# A nanobody against a Thermoprotei B box-type domain protein

## The starting interface

The starting design was a nanobody that met its target, a B box-type domain-containing protein from Thermoprotei, with all three CDR loops and part of its framework.

Target sequence: MPIKLKGLCEVCRERPATRRCELCGRRVCDLDWRGSRCTLCELASCELCGEALSVGYCAVCGRLVCEECSVEVGVARVCKECAARAMHS

Starting nanobody: QVQLQESGGGLVQAGGSLRLTCALSERISSDAKIGWFRQPPGKEREFVASLIELLRELHYTDSVKGRFTISRDNAENTLYLQMNSLKTEDTAVYYCAALVRDSPGPNRVFQYWGQGTQVTVSS

Modelled complex:
Amino acid sequence: MPIKLKGLCEVCRERPATRRCELCGRRVCDLDWRGSRCTLCELASCELCGEALSVGYCAVCGRLVCEECSVEVGVARVCKECAARAMHS
Amino acid sequence: QVQLQESGGGLVQAGGSLRLTCALSERISSDAKIGWFRQPPGKEREFVASLIELLRELHYTDSVKGRFTISRDNAENTLYLQMNSLKTEDTAVYYCAALVRDSPGPNRVFQYWGQGTQVTVSS
Repeated sequence: MPIKLKGLCEVCRERPATRRCELCGRRVCDLDWRGSRCTLCELASCELCGEALSVGYCAVCGRLVCEECSVEVGVARVCKECAARAMHS
Repeated sequence: QVQLQESGGGLVQAGGSLRLTCALSERISSDAKIGWFRQPPGKEREFVASLIELLRELHYTDSVKGRFTISRDNAENTLYLQMNSLKTEDTAVYYCAALVRDSPGPNRVFQYWGQGTQVTVSS
């Protein structure tokens, strides 16, 4: 019978878990902790503001964006940085 | 640091296929973001595709969806862009890129870039 591993980080599965992600509830080690959220939630965070979780990606630049940092142009989502660049060009 | 080198570009007729390869000088973790960009003649560099393997997030610009596929091979330390059903508007210099350190906060940008490989699609 394989030994059932308990208390390991749910991201790396190698180190003991010492933290809990406030967003998804994963138990994670210190190396997969980013202050209040785990590495997975941090990677899924808005790439413009770094605060909110992304709700989509920018059709122009491919960055993950939250609702506050993006606008809808037709059926596409565009980050506010790319939208501003199009207005000034 | 991490060096990237594209290969596999060339001249191809419309409707054809090419597979771009990006060799990495060292392994990068599954939490790295990898991407492909292109610069068409006389235009700014534009996003083509990205992948964060740990999240299983794949994203493509609309004009290539269903035709292009981004992937990575960790054993070979290589990134790929499979391009099918090529069109003349796909003509560009293609760049691979990586973001290997996830920095919290605003304005996350790709840190490492290849030198580019030319893809020319003739009618």

Residues are numbered sequentially along each chain, not by an antibody scheme. All structures and binding effects here were predicted by a model, and none is an experimental finding.

The binder's L54 and L55 lay against the target helix bearing L40, L43 and A44. The binder's CDR3 paired its backbone with the target's E47 and L48, while its K33 and R108 formed salt bridges with E47. Nearby, the binder's F47, H59 and Y60 met the target's surface between Y57 and L64.

## CDR2 and CDR3 contacts

Step 1 changed S to Y at position 50, where the CDR2 serine only grazed the target's G62. The design scored about level with the start, and the edit was not kept. Tyrosine packed on G62 and hydrogen-bonded to its backbone, and the binder's E44 gained a salt bridge with the target's R85. Lost hydrogen bonds from the binder's K33, N107 and R108 may have cancelled those gains.

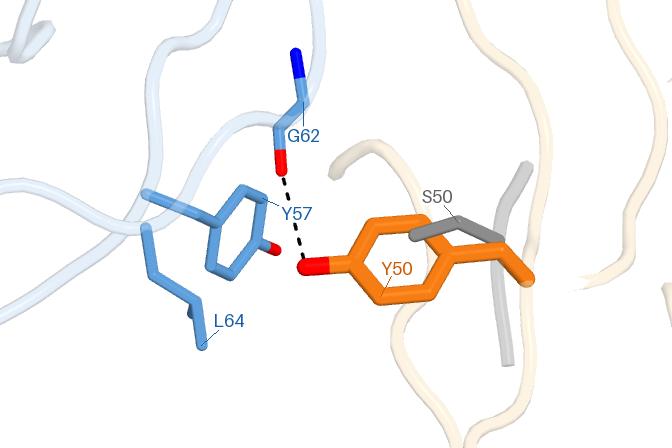
S to Y at position 50, with the old side chain gray, the new one orange, and the target's Y57, G62 and L64 blue. Dashes in these pictures mark polar contacts in a single prediction; a bond that most other predictions lack is treated as absent in the text.

Step 2 changed L to W at position 54, a CDR2 leucine resting on the target's L40. The predicted effect was negative. The complex could not be modelled reliably, so the new contacts were unknown, though the indole may have been too bulky.

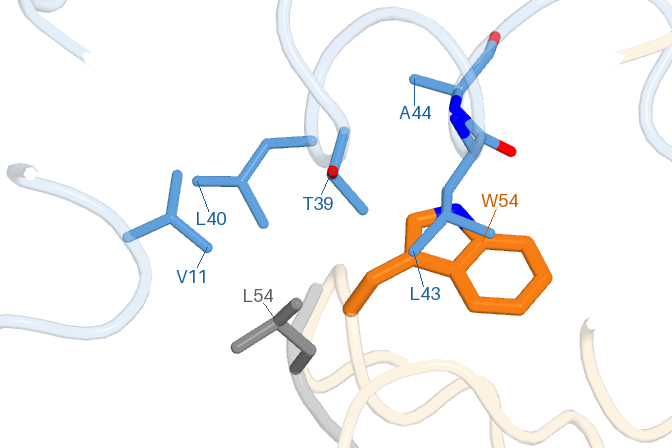
L to W at position 54, laid onto the earlier pose, near the target's T39, L40, L43 and A44.

In step 3, N to G at position 107 altered a CDR3 residue whose backbone hydrogen-bonded to the target's E47 and L48. It scored below the running best, with no dependable binding geometry. Glycine can make the same backbone bonds, but its flexibility may have loosened the loop.

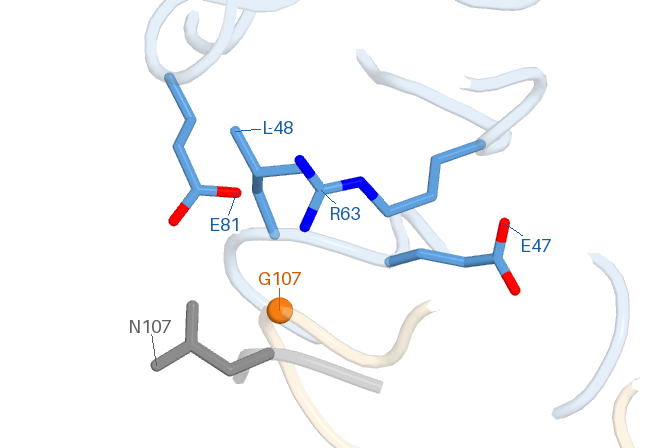
N to G at position 107, with the target's E47, L48, R63 and E81.

Step 4 combined L to T at position 55 with D to G at position 102. The leucine had packed on the target's L40, L43 and A44, and the aspartate on L43. Together they had a negative predicted effect and left the placement uncertain. Both shortened side chains that covered the helix, but their shares of the loss could not be separated.

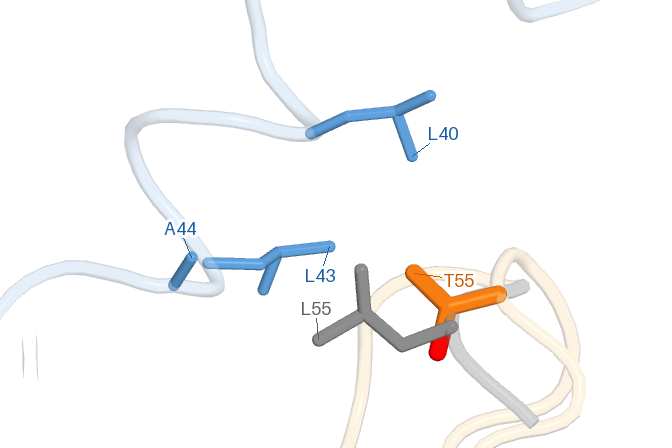
L to T at position 55, beside the target's L40, L43 and A44.

Step 5 changed R to W at position 108, which had held the target's E47 through packing, a backbone hydrogen bond and a salt bridge. The variant scored below the running best. No trustworthy pose emerged, perhaps because a rigid, neutral ring was a poor partner for the glutamate.

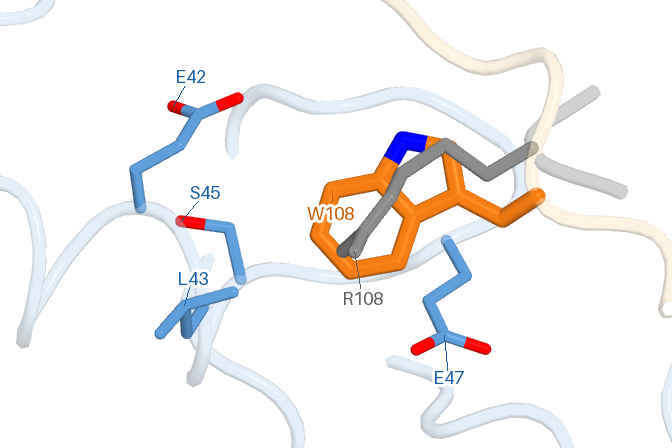
R to W at position 108, near the target's E42, L43, S45 and E47.

## The helix and the strand beside it

Step 6 made a single edit, L to V at position 55, to the leucine spanning the target's L40, L43 and A44. The predicted effect was negative, and the binder's position was unresolved. Valine is hydrophobic too, but it is shorter and branches near the backbone, so it probably could not cover the same patch.

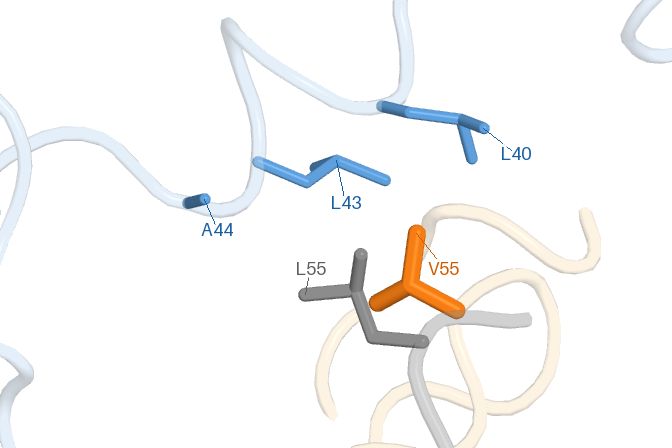
L to V at position 55, facing the target's L40, L43 and A44.

Step 7 changed L to M at position 55, on the same patch of helix. This scored below the running best, again without a reliable pose. Methionine has ample reach, which suggested that leucine's branched shape mattered as well as its hydrophobicity.

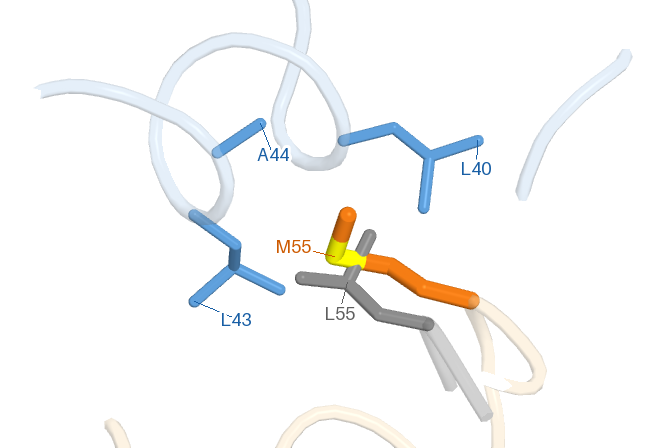
L to M at position 55, with the target's L40, L43 and A44.

Step 8 changed D to E at position 31, where the CDR1 aspartate packed on the target's L43. The design scored above the start and became the running best. Glutamate formed a salt bridge with the target's R34 and packed on T39 as well as L43. Its extra methylene probably supplied the reach, outweighing the like charge of the target's nearby D32. The binder's R101 also settled on L43, and its R108 paired with the target's E42.

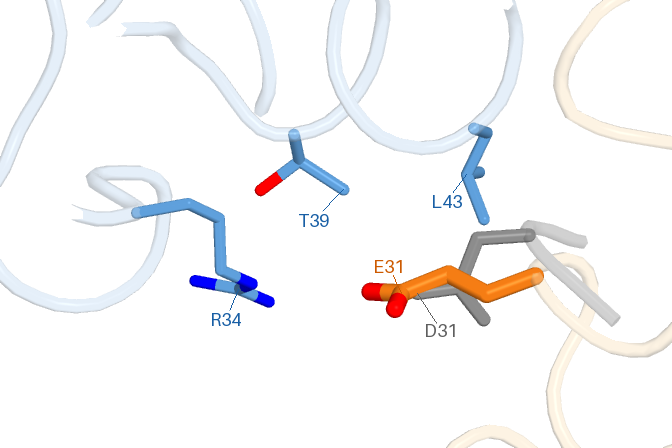
D to E at position 31, among the target's R34, T39 and L43.

Step 9 changed S to Q at position 50, the serine with only a light touch on the target's G62. The predicted effect was positive, and the edit was carried forward. Glutamine packed on G62 and hydrogen-bonded to its backbone, while the binder's R108 gained a hydrogen bond to the target's R63. Tyrosine had reached G62 too, but the slimmer amide apparently did so without disturbing neighboring bonds.

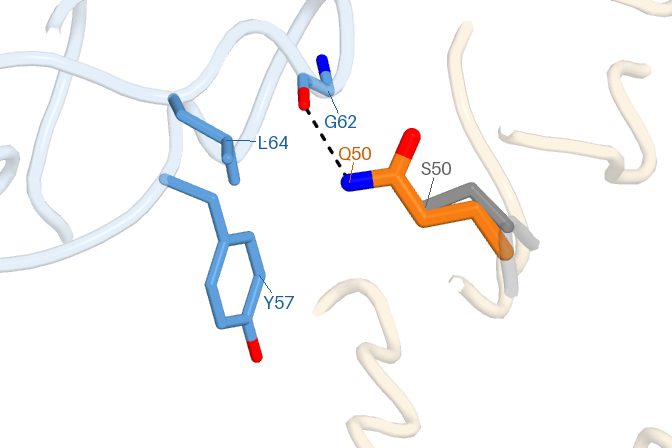
S to Q at position 50, beside the target's Y57, G62 and L64.

Step 10 changed L to E at position 55, still seated on the target's L40, L43 and A44. It scored far below the running best. Glutamate retained only the L43 contact, and placing a charge against this nonpolar patch was probably costly.

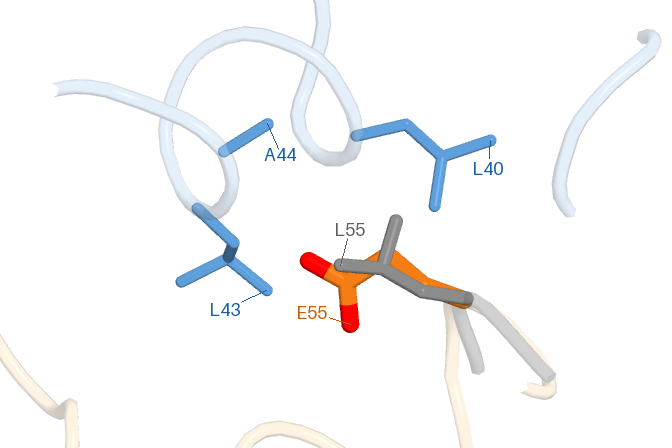
L to E at position 55, against the target's L40, L43 and A44.

## The CDR3 tip and the area around Y57

In step 11, G to H at position 105 replaced a glycine that brushed the target's E42 and G50. The predicted effect was neutral, so glycine stayed. Histidine only skimmed the target's E47, and seemed to have little to grip. Elsewhere the binder's L54 gained packing on the target's T39, while its N107 lost the bond to L48.

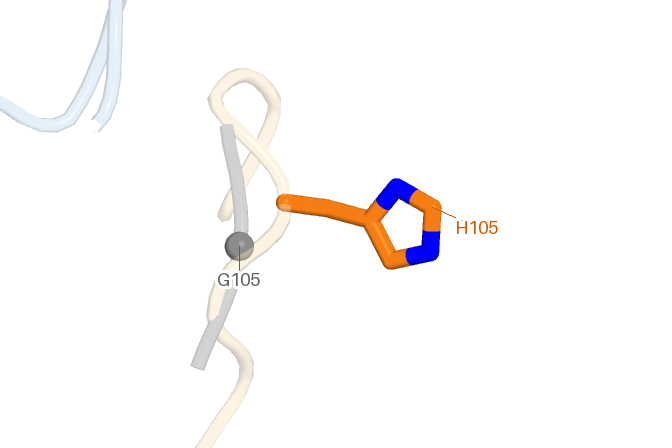
G to H at position 105, with no target residue close enough to be drawn.

Step 12 changed P to Y at position 104, which had marginal contact with the target's E42. The variant scored roughly even with the running best and was set aside. The ring packed on E42, but the binder's E44 lost a salt bridge with the target's R85, possibly offsetting the gain.

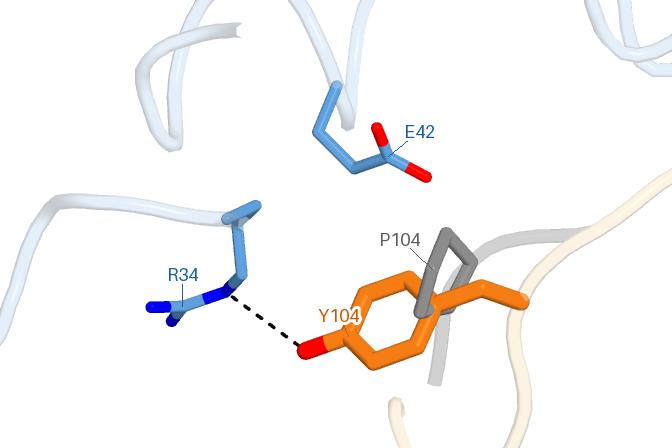
P to Y at position 104, near the target's R34 and E42.

Step 13 paired H to W at position 59 with V to G at position 109. By then the histidine packed only on the target's Y57, and the valine lay just within reach of R63. The pair scored above the running best, and both edits were kept. Tryptophan covered the target's Y57 and L64, while glycine remained marginal to R63, and the binder's F47 lost contacts with V60 and C61. The broader ring plausibly suited this hydrophobic surface, although neither edit was tested alone.

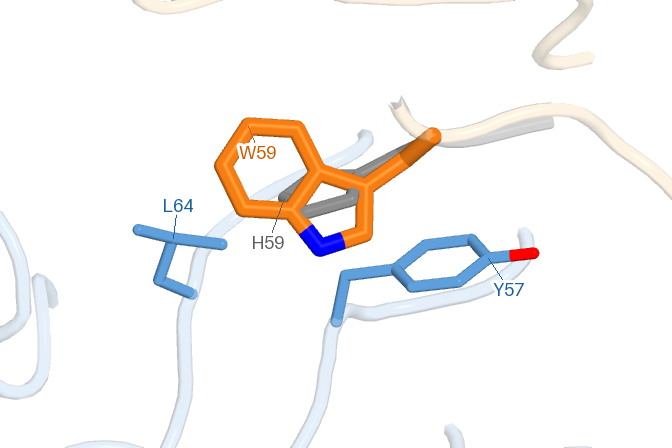
H to W at position 59, with the target's Y57 and L64.

## The helix, R34 and the G62–R63 strand

Step 14 repeated L to E at position 55 in the updated design, where leucine still contacted the target's L40, L43 and A44. The predicted effect was strongly negative. This time no credible pose was found, consistent with the patch needing a well-fitted nonpolar partner.

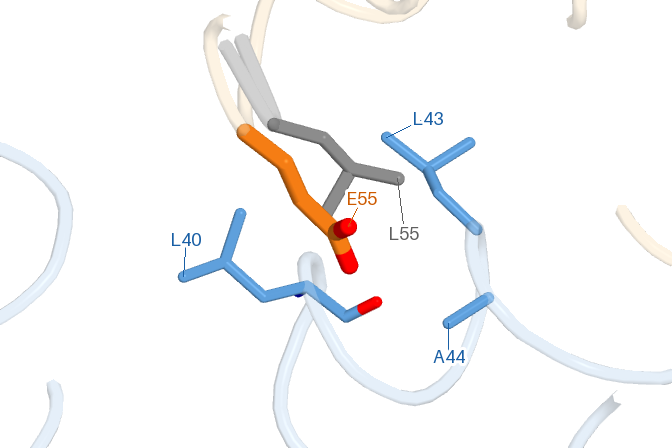
L to E at position 55 in the updated design, beside the target's L40, L43 and A44.

Step 15 joined E to R at position 31 with F to L at position 110. The glutamate had paired with the target's R34 and packed on T39 and L43, and the phenylalanine had grazed C61. The design scored far below the running best. Arginine kept the packing and switched its salt bridge to the target's D32, while leucine made no lasting contact. The binder gained some contacts around the target's Y57 and G62, but its K33, F37 and R101 lost their holds on G62, C61 and L43, respectively. A positive charge near R34 or the missing aromatic ring could have been responsible.

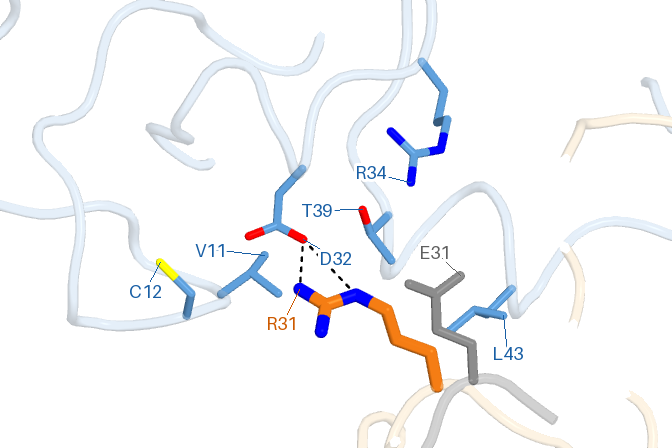
E to R at position 31, near the target's D32, R34, T39 and L43.

Step 16 combined Q to S at position 50 with G to E at position 109. The glutamine had packed on and hydrogen-bonded to the target's G62, and the glycine had only brushed R63. The predicted effect was negative. Serine made no stable contact, and glutamate formed a salt bridge with R63 but sat near the target's like-charged E81. Hydrogen bonds from the binder's N107 to L48 and R108 to R63 also disappeared. Given step 9, losing glutamine likely contributed, while glutamate's own effect remained unclear.

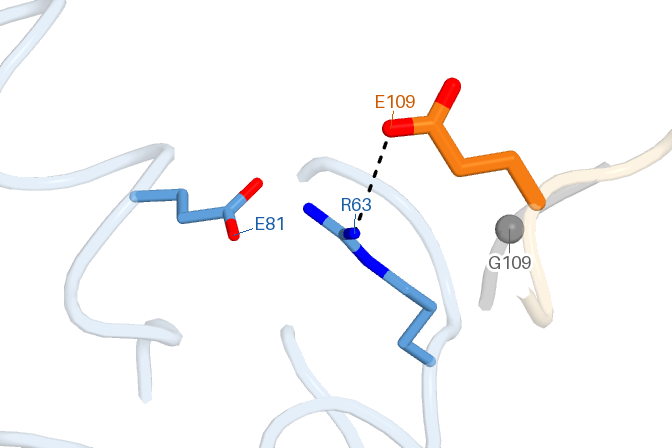
G to E at position 109, with the target's R63 and E81.

Step 17 made the edits Q to L at position 50 and P to V at position 106, replacing residues that contacted the target's G62 and C49, respectively. The result scored far below the running best. Leucine only skimmed the target's Y57, G62 and L64, and valine just reached E47 and L48. The binder's R101 lost its salt bridge with E47, and CDR3 lost backbone bonds to E47 and L48. Leucine's side chain cannot hydrogen-bond, and proline may have held the loop in shape, so either edit could have contributed.

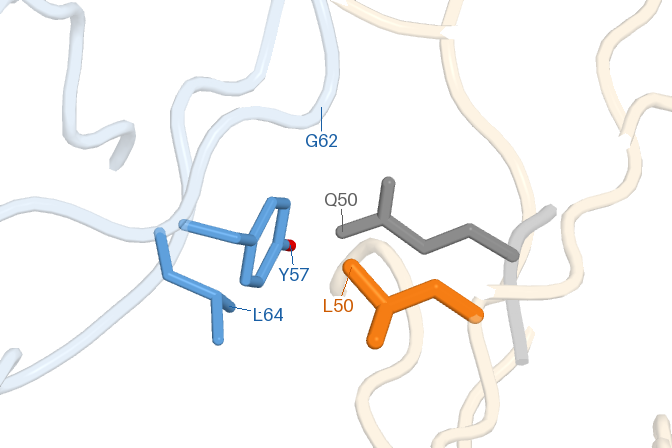
Q to L at position 50, beside the target's Y57, G62 and L64.

## The resulting complex

The best design came from step 13 and carried D to E at position 31, S to Q at position 50, H to W at position 59 and V to G at position 109. It scored far above the start, with a confidently predicted interface.

Final nanobody: QVQLQESGGGLVQAGGSLRLTCALSERISSEAKIGWFRQPPGKEREFVAQLIELLRELWYTDSVKGRFTISRDNAENTLYLQMNSLKTEDTAVYYCAALVRDSPGPNRGFQYWGQGTQVTVSS

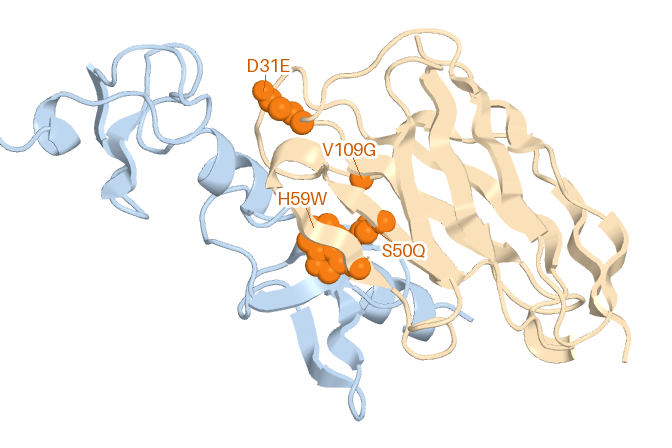
The whole final complex, with the target pale blue, the binder pale orange and the side chains that differ from the start as orange spheres.

## What the target wants from a binder

On the target's L40, L43 and A44, the predictions favored leucines at binder positions 54 and 55. Tryptophan at 54 was disfavored, as was every replacement tried at 55, even the hydrophobic ones. At the edge of that helix, they favored glutamate at binder position 31, long enough to reach the target's R34.

Along the strand, they favored a slender hydrogen-bonding side chain, glutamine, at binder position 50 facing the target's G62. Tryptophan at 59 over the target's Y57 and L64 was favored too, though only as a pair with glycine at 109.

The target's E47 was met by the binder's K33 and R101 and by the backbone of N107 and R108, with P106 resting on the target's C49. The predictions favored preserving that arrangement, avoiding glycine at 107 and tryptophan at 108, and showed no benefit from the larger side chains tried at 104 and 105.